# Design review: an antibody Fv against UDP-glucose 4-epimerase

The target was a Paraburkholderia protein annotated as UDP-glucose 4-epimerase, possibly a single domain of it. The site combined a strand near the N-terminus, the loop following it and a neighbouring helical face.

Target sequence: MNLSGKVDGDGWTVTACARESGTEFGCLIGTSVAAPDGVVVREFTHDRNFSTPQEAVLDGLKQGMSWVDLTTSNTICAA

Starting Fv: VH: QVQLVQSGAEVKKPGASVKVSCKAFGYIFTRRKIHWVRQAPGQGLEWVGWIGIRRGRTNYAQKFQGRVTMTRDTSISTAYMELSRLRSDDTAVYYCARDLGFFLAFDIWGQGTMVTVSS VL: DIQMTQSPSSVSASVGDRVTIACRASESVMIQLNWYQQRPGKAPQLLIYASFLLHSGVPSRFSGSGSGTDFTLTINSLQPEDFATYYCQQDWDYPLTFGGGTKLEIK

Computed backbone of the complex, before any changes:
């Protein structure tokens, strides 16, 4: 069973789906952000693998949330 | 010091409307949704809906669609829930609650507002 | 709507006991299940979110587990302040729904 999570907010969604990668778990992340002229949809793979599917989903949601936060705040973030 | 403070108890007749306020303290009001959850006397919890503060979007449980209106005033950090065409089975404590931002778990709850609907 | 069924509806236990409360969803909610404690006359308080994550400030004697449809809340070494009603709640699909509650009483 592929563990997944989704979170929903004021004009946005984030999904995360754990994927087996050998003995570890990667994560496929989806984001959806409402805009005046439509919906901006992104799908990408987490840049890390995790030892459990739970960690993959939780960190995947966090990474997707960071992207949504940056997009909705209209802010240039310095890492 | 993060808290939600609600308006006082209300007694209403069937057919009336009620508007409950929920004032937020100690956090950036626009960063979290406000949910409304009710609890009839001696009963469990029932989700009514949420309002997103930044954009004002709402999501209502279908059971309340057409009778509930959620609004907010960001200038005074206050959310509102108005329930119309009240009936006796709307008698409950109404809570406002803040979610975690990503999960819809409720980490801060108001003290509750008792709404009694009786003829 | 996803129905959440809690069992038992009530349980009597003594201070120091280990108690397990079950919550079953009528369809999979993956890991998106939360647990609350409600003391009489008070608002609920968050204990656990995402099935197993302990909310800040919650004592470590509380733990959660499960995924899909079957979830548990475990309280190791009950304390006097733990006698309350416990609710599960799913946040996977709308409407958000709660279990019927489990009342934990002193024996």
């Amino acid at each position: 069973m592929n563990l997944s999570g989704k979170v929903d907010g004021d004009g946005w969604t984030v999904t995360a789906c754990a994927r087996e990668s050998g003995t570890e778990f990667g994560c496929l992340i989806g984001t959806s952000v409402a805009a005046p002229d439509g919906v901006v949809v992104r799908e990408f793979t987490h840049d890390r693998n995790f030892s459990t599917p739970q960690e993959a989903v939780l960190d995947g949601l966090k990474q997707g949330m960071s992207w949504v936060d940056l997009t909705t705040s209209n802010t240039i973030c310095a890492a | 010091q993060v808290q939600l403070v609600q308006s006082g108890a209300e007694v209403k007749k069937p057919g009336a409307s009620v508007k409950v306020s929920c004032k937020a303290f100690g956090y950036i009001f626009t960063r979290r949704k406000i949910h409304w959850v009710r609890q009839a006397p001696g009963q469990g919890l029932e989700w009514v809906g949420w309002i997103g503060i930044r954009r004002g979007r709402t999501n209502y449980a279908q059971k309340f669609q057409g009778r509930v209106t959620m609004t907010r005033d960001t200038s005074i950090s206050t959310a509102y829930m108005e329930l119309s065409r009240l009936r006796s089975d709307d008698t409950a404590v109404y809570y406002c609650a803040r979610d975690l931002g990503f999960f819809l778990a409720f980490d801060i709850w108001g003290q509750g507002t008792m709404v009694t609907v009786s003829s | 709507d996803i129905q959440m069924t809690q069992s038992p509806s009530s349980v009597s236990a003594s201070v120091g006991d280990r108690v397990t409360i079950a919550c079953r969803a009528s369809e999979s909610v993956m890991i998106q299940l939360n647990w609350y404690q409600q003391r009489p006359g008070k608002a609920p308080q968050l204990l656990i979110y995402a099935s197993f994550l302990l909310h800040s400030g919650v004592p470590s004697r509380f733990s959660g587990s499960g995924s899909g449809t079957d979830f548990t809340l475990t309280i190791n070494s009950l304390q006097p302040e733990d006698f309350a009603t416990y609710y599960c709640q799913q946040d996977w699909d709308y409407p958000l729904t709660f279990g019927g509650g489990t009342k934990l009483e002193i024996k």

All structures and binding effects described here came from computation, and none was measured. The prefixes H: and L: mark the binder's heavy and light chains, and target residues have no prefix. Numbering is sequential along each chain and follows no antibody scheme.

In the starting model, CDR-L1 and CDR-L3 lay along the strand from G5 to D8, while CDR-H1 and CDR-H2 met the stretch from D8 to G11. CDR-H3 and CDR-L2 covered the helical face at Q54, L58, L61 and M65. Each candidate was built on the running best, initially this design, and compared with it.

## The strand and its adjoining loop

The first candidate, H:K33I with H:R57N, was predicted to bind the target worse. H:K33 had hydrogen-bonded to the backbone of D8 and rested against G9, while H:R57 had lain over D10 and G11. The variant could not be placed reliably on the target. Isoleucine has no side-chain donor, so losing the D8 bond was a plausible cause, although the two mutations were not separated.

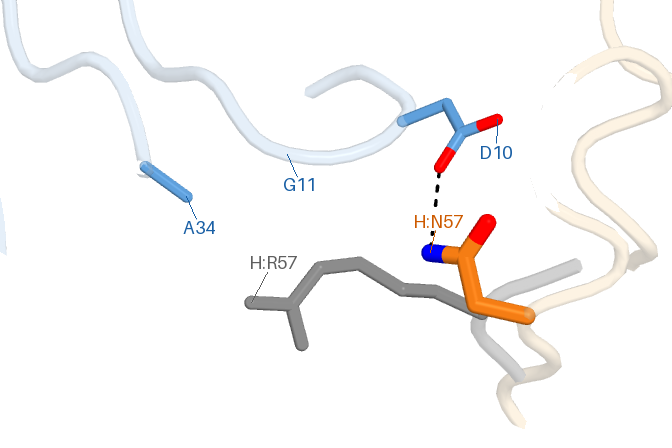
H:R57N near D10, G11 and A34, with the old side chain in gray, the new one in orange and target residues in blue. Each close-up shows one of several predicted models, with close polar atoms joined by dashes; the description keeps to bonds found in a majority of the models.

L:Q32Y, in CDR-L1, reduced predicted binding. The glutamine had sat against G5 and K6 and hydrogen-bonded to the K6 backbone, whereas the tyrosine variant had no dependable binding geometry. A slim amide suits an exposed strand backbone, and a bulky ring probably could not reproduce that fit.

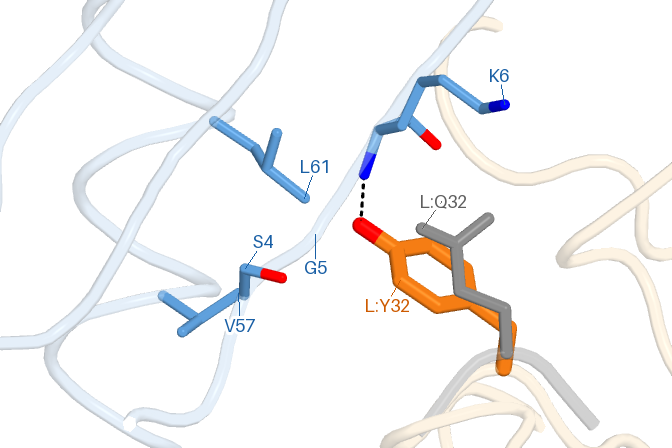
L:Q32Y beside target residues S4, G5 and K6.

Pairing H:R57N with L:Q32M was expected to compromise binding. This complex was also too uncertain to assign new contacts. Methionine is close to glutamine in size but cannot donate a side-chain hydrogen bond, which again suggested a role for the amide at K6, though H:R57N may have contributed.

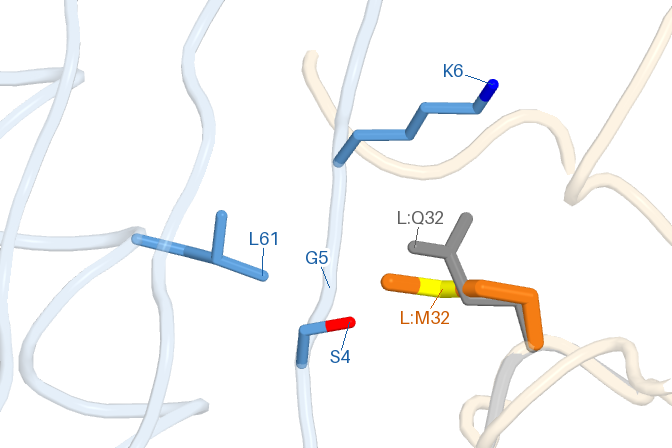
L:Q32M near S4, G5 and K6, with the variant laid onto the earlier design's pose.

Between the running best and a candidate carrying H:N59S and L:W92L, the better predicted binder was the running best. H:N59, in CDR-H2, had made no lasting target contact, while L:W92, in CDR-L3, had covered G5 and K6 and bonded to K6 through its backbone. Loss of the broad indole surface seemed the likelier cause, but the mutations came together and gave no trustworthy pose. The starting design stayed in place.

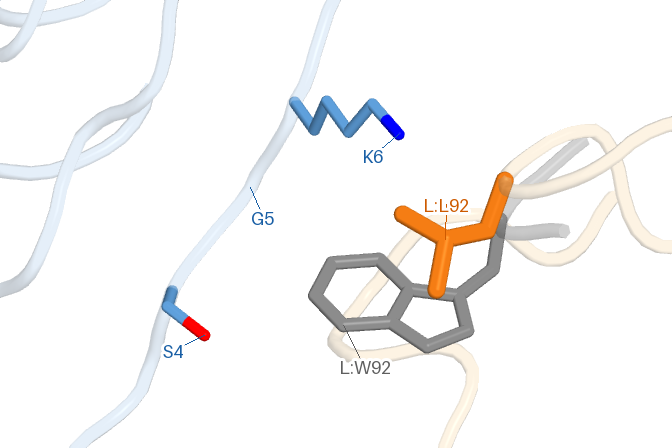
L:W92L beside target residues S4, G5 and K6.

## The hydrophobic surface between strand and helix

The H:F102N variant was predicted to bind the target far better. In CDR-H3, the phenylalanine had pressed against V7 and M65, which the asparagine only grazed. H:L104 took over from H:F103 against V7, and H:W50 gained contact with G9. The large ring may have kept neighbouring residues from settling onto the strand, despite its own hydrophobic contacts. This candidate became the running best.

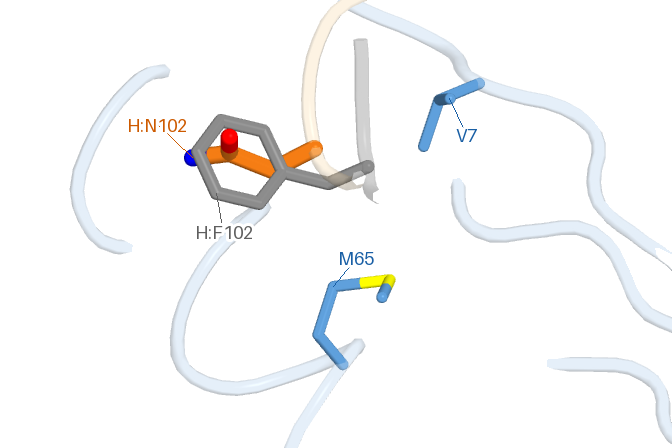
H:F102N with target residues V7 and M65.

In this binder, L:I31V sharply reduced computed binding. The CDR-L1 isoleucine had bridged target residues L3 and L58, but valine, one carbon smaller, reached only L3. A salt bridge appeared elsewhere, between H:R31 and D69, and apparently did not compensate for the lost reach to the helix.

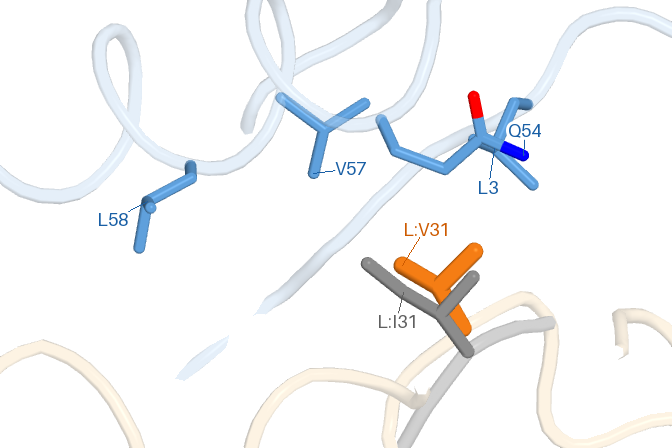
L:I31V among target residues L3, Q54, V57 and L58.

At the same position, L:I31H was expected to compromise binding severely. No reliable arrangement of the complex emerged. Histidine is flat and polar, so it was probably a poor match for the two leucines. Together, these candidates suggested that both aliphatic character and length mattered, and isoleucine was kept.

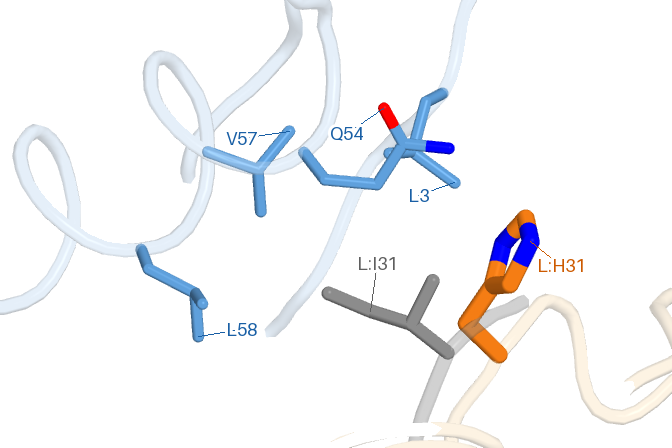
L:I31H among target residues L3, Q54, V57 and L58.

Of the running best and the L:F52Y variant, the better predicted binder was the variant. Either ring in this CDR-L2 position lay against Q54 and L58, and the only new interaction was remote, a hydrogen bond from the H:I53 backbone to D10. The local contacts did not explain the gain. L:F52Y was carried forward alongside H:F102N.

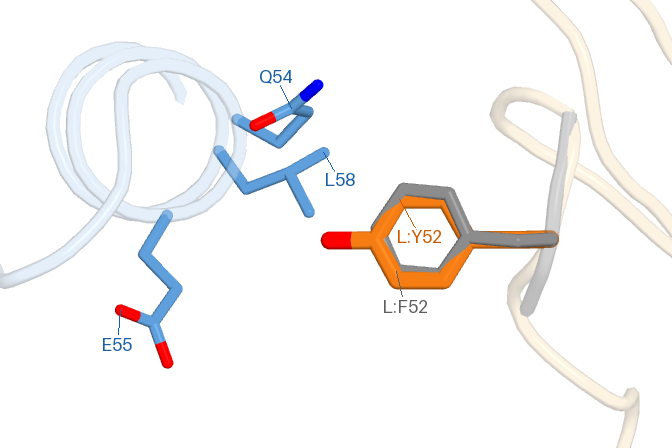
L:F52Y beside target residues Q54, E55 and L58.

## The two flanks, around D10 and L58

The H:G52P variant was predicted to bind far worse. This CDR-H2 glycine had only brushed D10, but it led into the run of backbone groups that hydrogen-bonded to that residue. With proline, the binder's placement became uncertain. Proline adds bulk and restricts the backbone, so it may have distorted the loop.

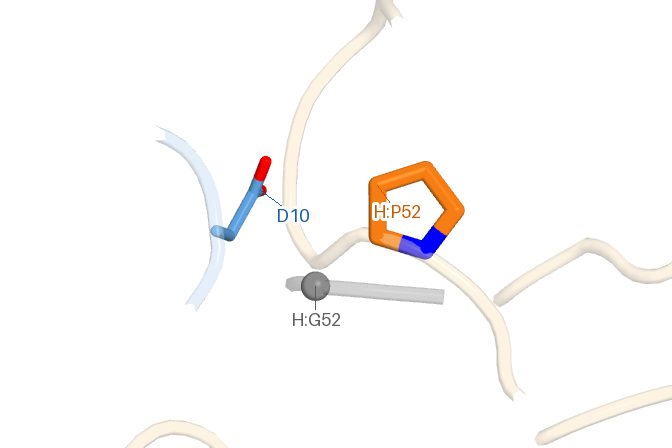
H:G52P next to target residue D10.

Combining H:F103T with L:Y52H made little difference to modelled binding. H:F103 had contacted L58 and L61, whereas threonine merely skimmed V7. The histidine kept the tyrosine's contact with Q54 but lost L58. New contacts from L:A50 to L58 and from L:I31 to Q54 may have offset these losses. Neither mutation was retained.

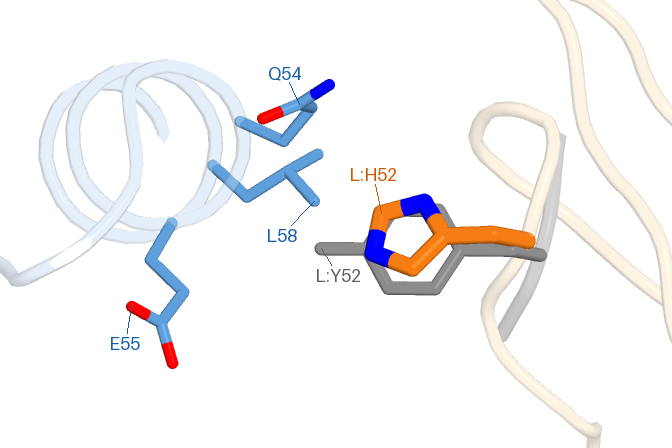
L:Y52H beside target residues Q54, E55 and L58.

L:M30I was expected to weaken binding greatly. The CDR-L1 methionine had leaned on target residue L3, and the isoleucine variant could not be positioned with confidence. Both side chains are hydrophobic, so shape was the likelier issue: isoleucine branches close to the backbone and lacks methionine's flexible reach.

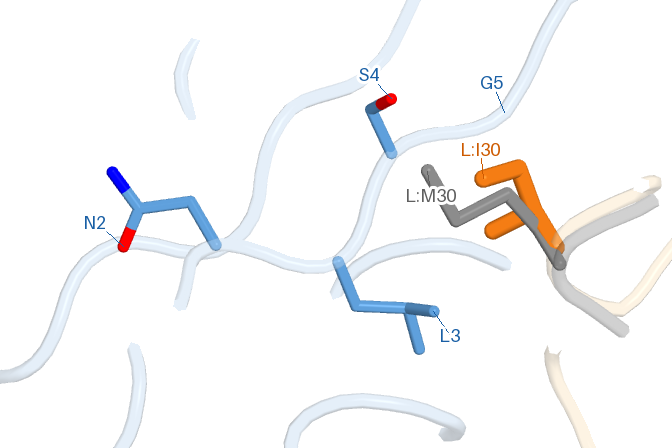
L:M30I near target residues N2, L3, S4 and G5.

Between the running best and a candidate with H:I53L and L:Y52F, the prediction favored neither. H:L53 lost the backbone hydrogen bond to D10 and scarcely met it, while the restored phenylalanine still touched Q54 and L58. Elsewhere, H:R31 formed a salt bridge with D69 and H:R54 reached T72. Since tyrosine had earlier outperformed phenylalanine, H:I53L may have balanced the reversal, but it was not tested alone. The running best was unchanged.

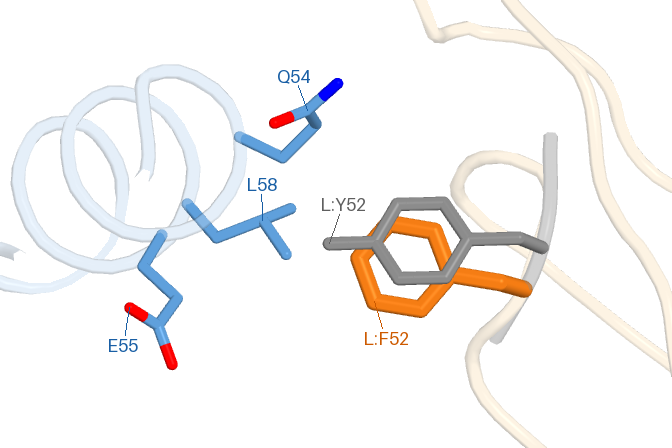
L:Y52F beside target residues Q54, E55 and L58.

## Side chains around D10 and K6

The variant carrying H:R55E and H:R57L was predicted to bind worse. H:E55 kept its backbone bond and packing with D10, but lost the arginine's contacts with G11 and A34, including a hydrogen bond to the A34 backbone. H:L57 still touched D10 but no longer bonded to it or reached G11. Replacing two positive charges with an acid and a hydrocarbon probably suited this acidic loop poorly.

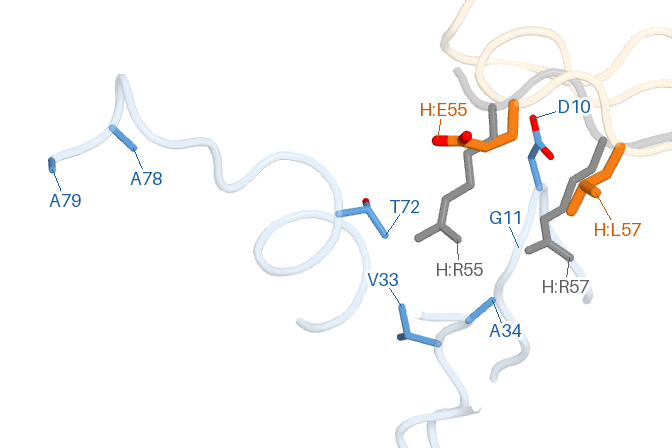
H:R55E and H:R57L near D10, G11, V33 and A34.

On its own, H:R57S left computed binding about the same. Serine gave up the arginine's backbone bond to D10 and its packing over D10 and G11, but hydrogen-bonded to D10 through its side chain. The bond from H:R55 to A34 also disappeared, suggesting that neither it nor the charge of H:R57 was essential. The running best kept its arginine.

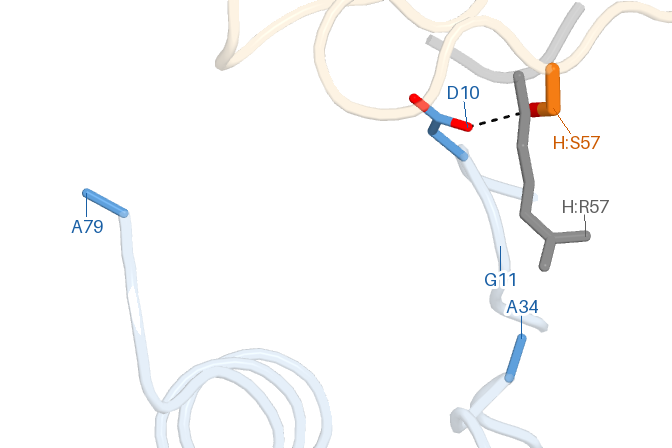
H:R57S near target residues D10, G11 and A34.

Making H:I53L and H:R54Q together was expected to improve binding. H:L53 again traded a backbone bond to D10 for a glancing contact, while H:Q54 preserved the arginine's backbone bond to D10. H:R31, in CDR-H1, gained both packing and a salt bridge with D69. That may have helped, although the bridge had also appeared in candidates that did not improve. Neither mutation could be credited alone, and both entered the running best.

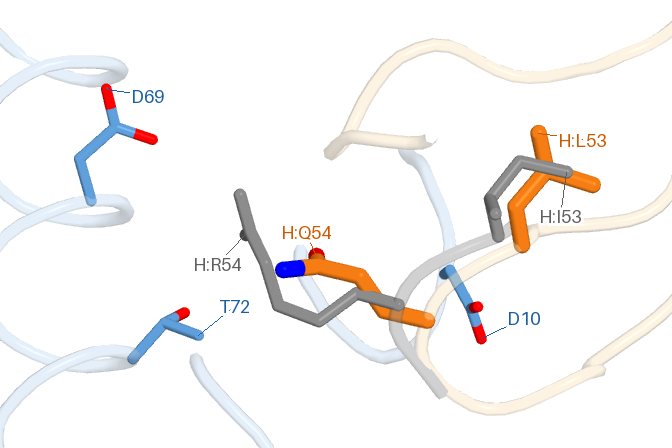
H:R54Q and H:I53L with target residues D10, D69 and T72.

Of the running best and the L:D93A variant, neither was clearly the better predicted binder. The CDR-L3 aspartate had been at the fringe of K6, and alanine made no persistent contact. The opposite charges had probably contributed little, and the mutation was not adopted.

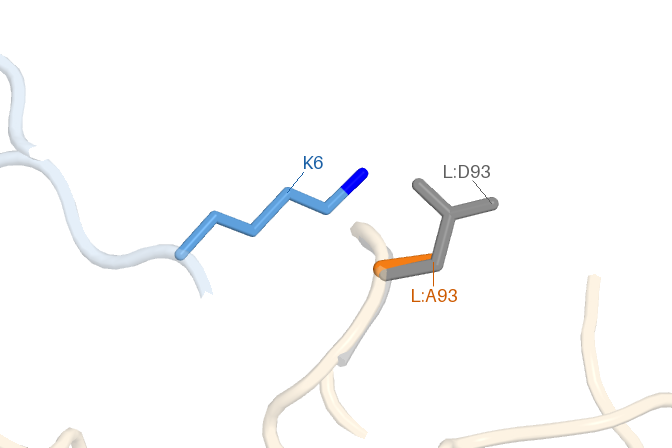
L:D93A near target residue K6.

## The interface as a whole

The best design overall carried H:I53L, H:R54Q, H:F102N and L:F52Y. It was predicted to bind far better than the start, and its interface was modelled with confidence.

Final Fv: VH: QVQLVQSGAEVKKPGASVKVSCKAFGYIFTRRKIHWVRQAPGQGLEWVGWIGLQRGRTNYAQKFQGRVTMTRDTSISTAYMELSRLRSDDTAVYYCARDLGNFLAFDIWGQGTMVTVSS VL: DIQMTQSPSSVSASVGDRVTIACRASESVMIQLNWYQQRPGKAPQLLIYASYLLHSGVPSRFSGSGSGTDFTLTINSLQPEDFATYYCQQDWDYPLTFGGGTKLEIK

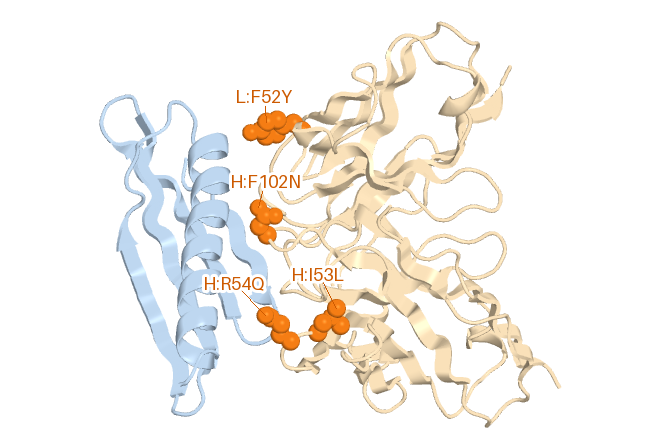
The final complex, with the target in pale blue, the binder in pale orange and side chains that differ from the start as orange spheres.

Along the strand, the predictions favored side chains that could hydrogen-bond to the target's backbone, most clearly L:Q32 at K6. Paired mutations gave weaker support to H:K33 at D8 and to the broad ring of L:W92 over G5 and K6. At D10, they favored a CDR-H2 loop that kept H:G52 and offered backbone hydrogen bonds from H:Q54 through H:R57. Serine was tolerated in place of H:R57, whereas H:G52P and the H:R55E and H:R57L pair were changes to avoid.

On the hydrophobic surface, the predictions favored flexible L:M30 against L3, L:I31 spanning L3 and L58, and L:Y52 against Q54 and L58. Even conservative substitutions at the first two were costly. Near V7 and M65, they preferred the smaller, polar H:N102 to a bulky phenylalanine, leaving H:L104 to cover V7.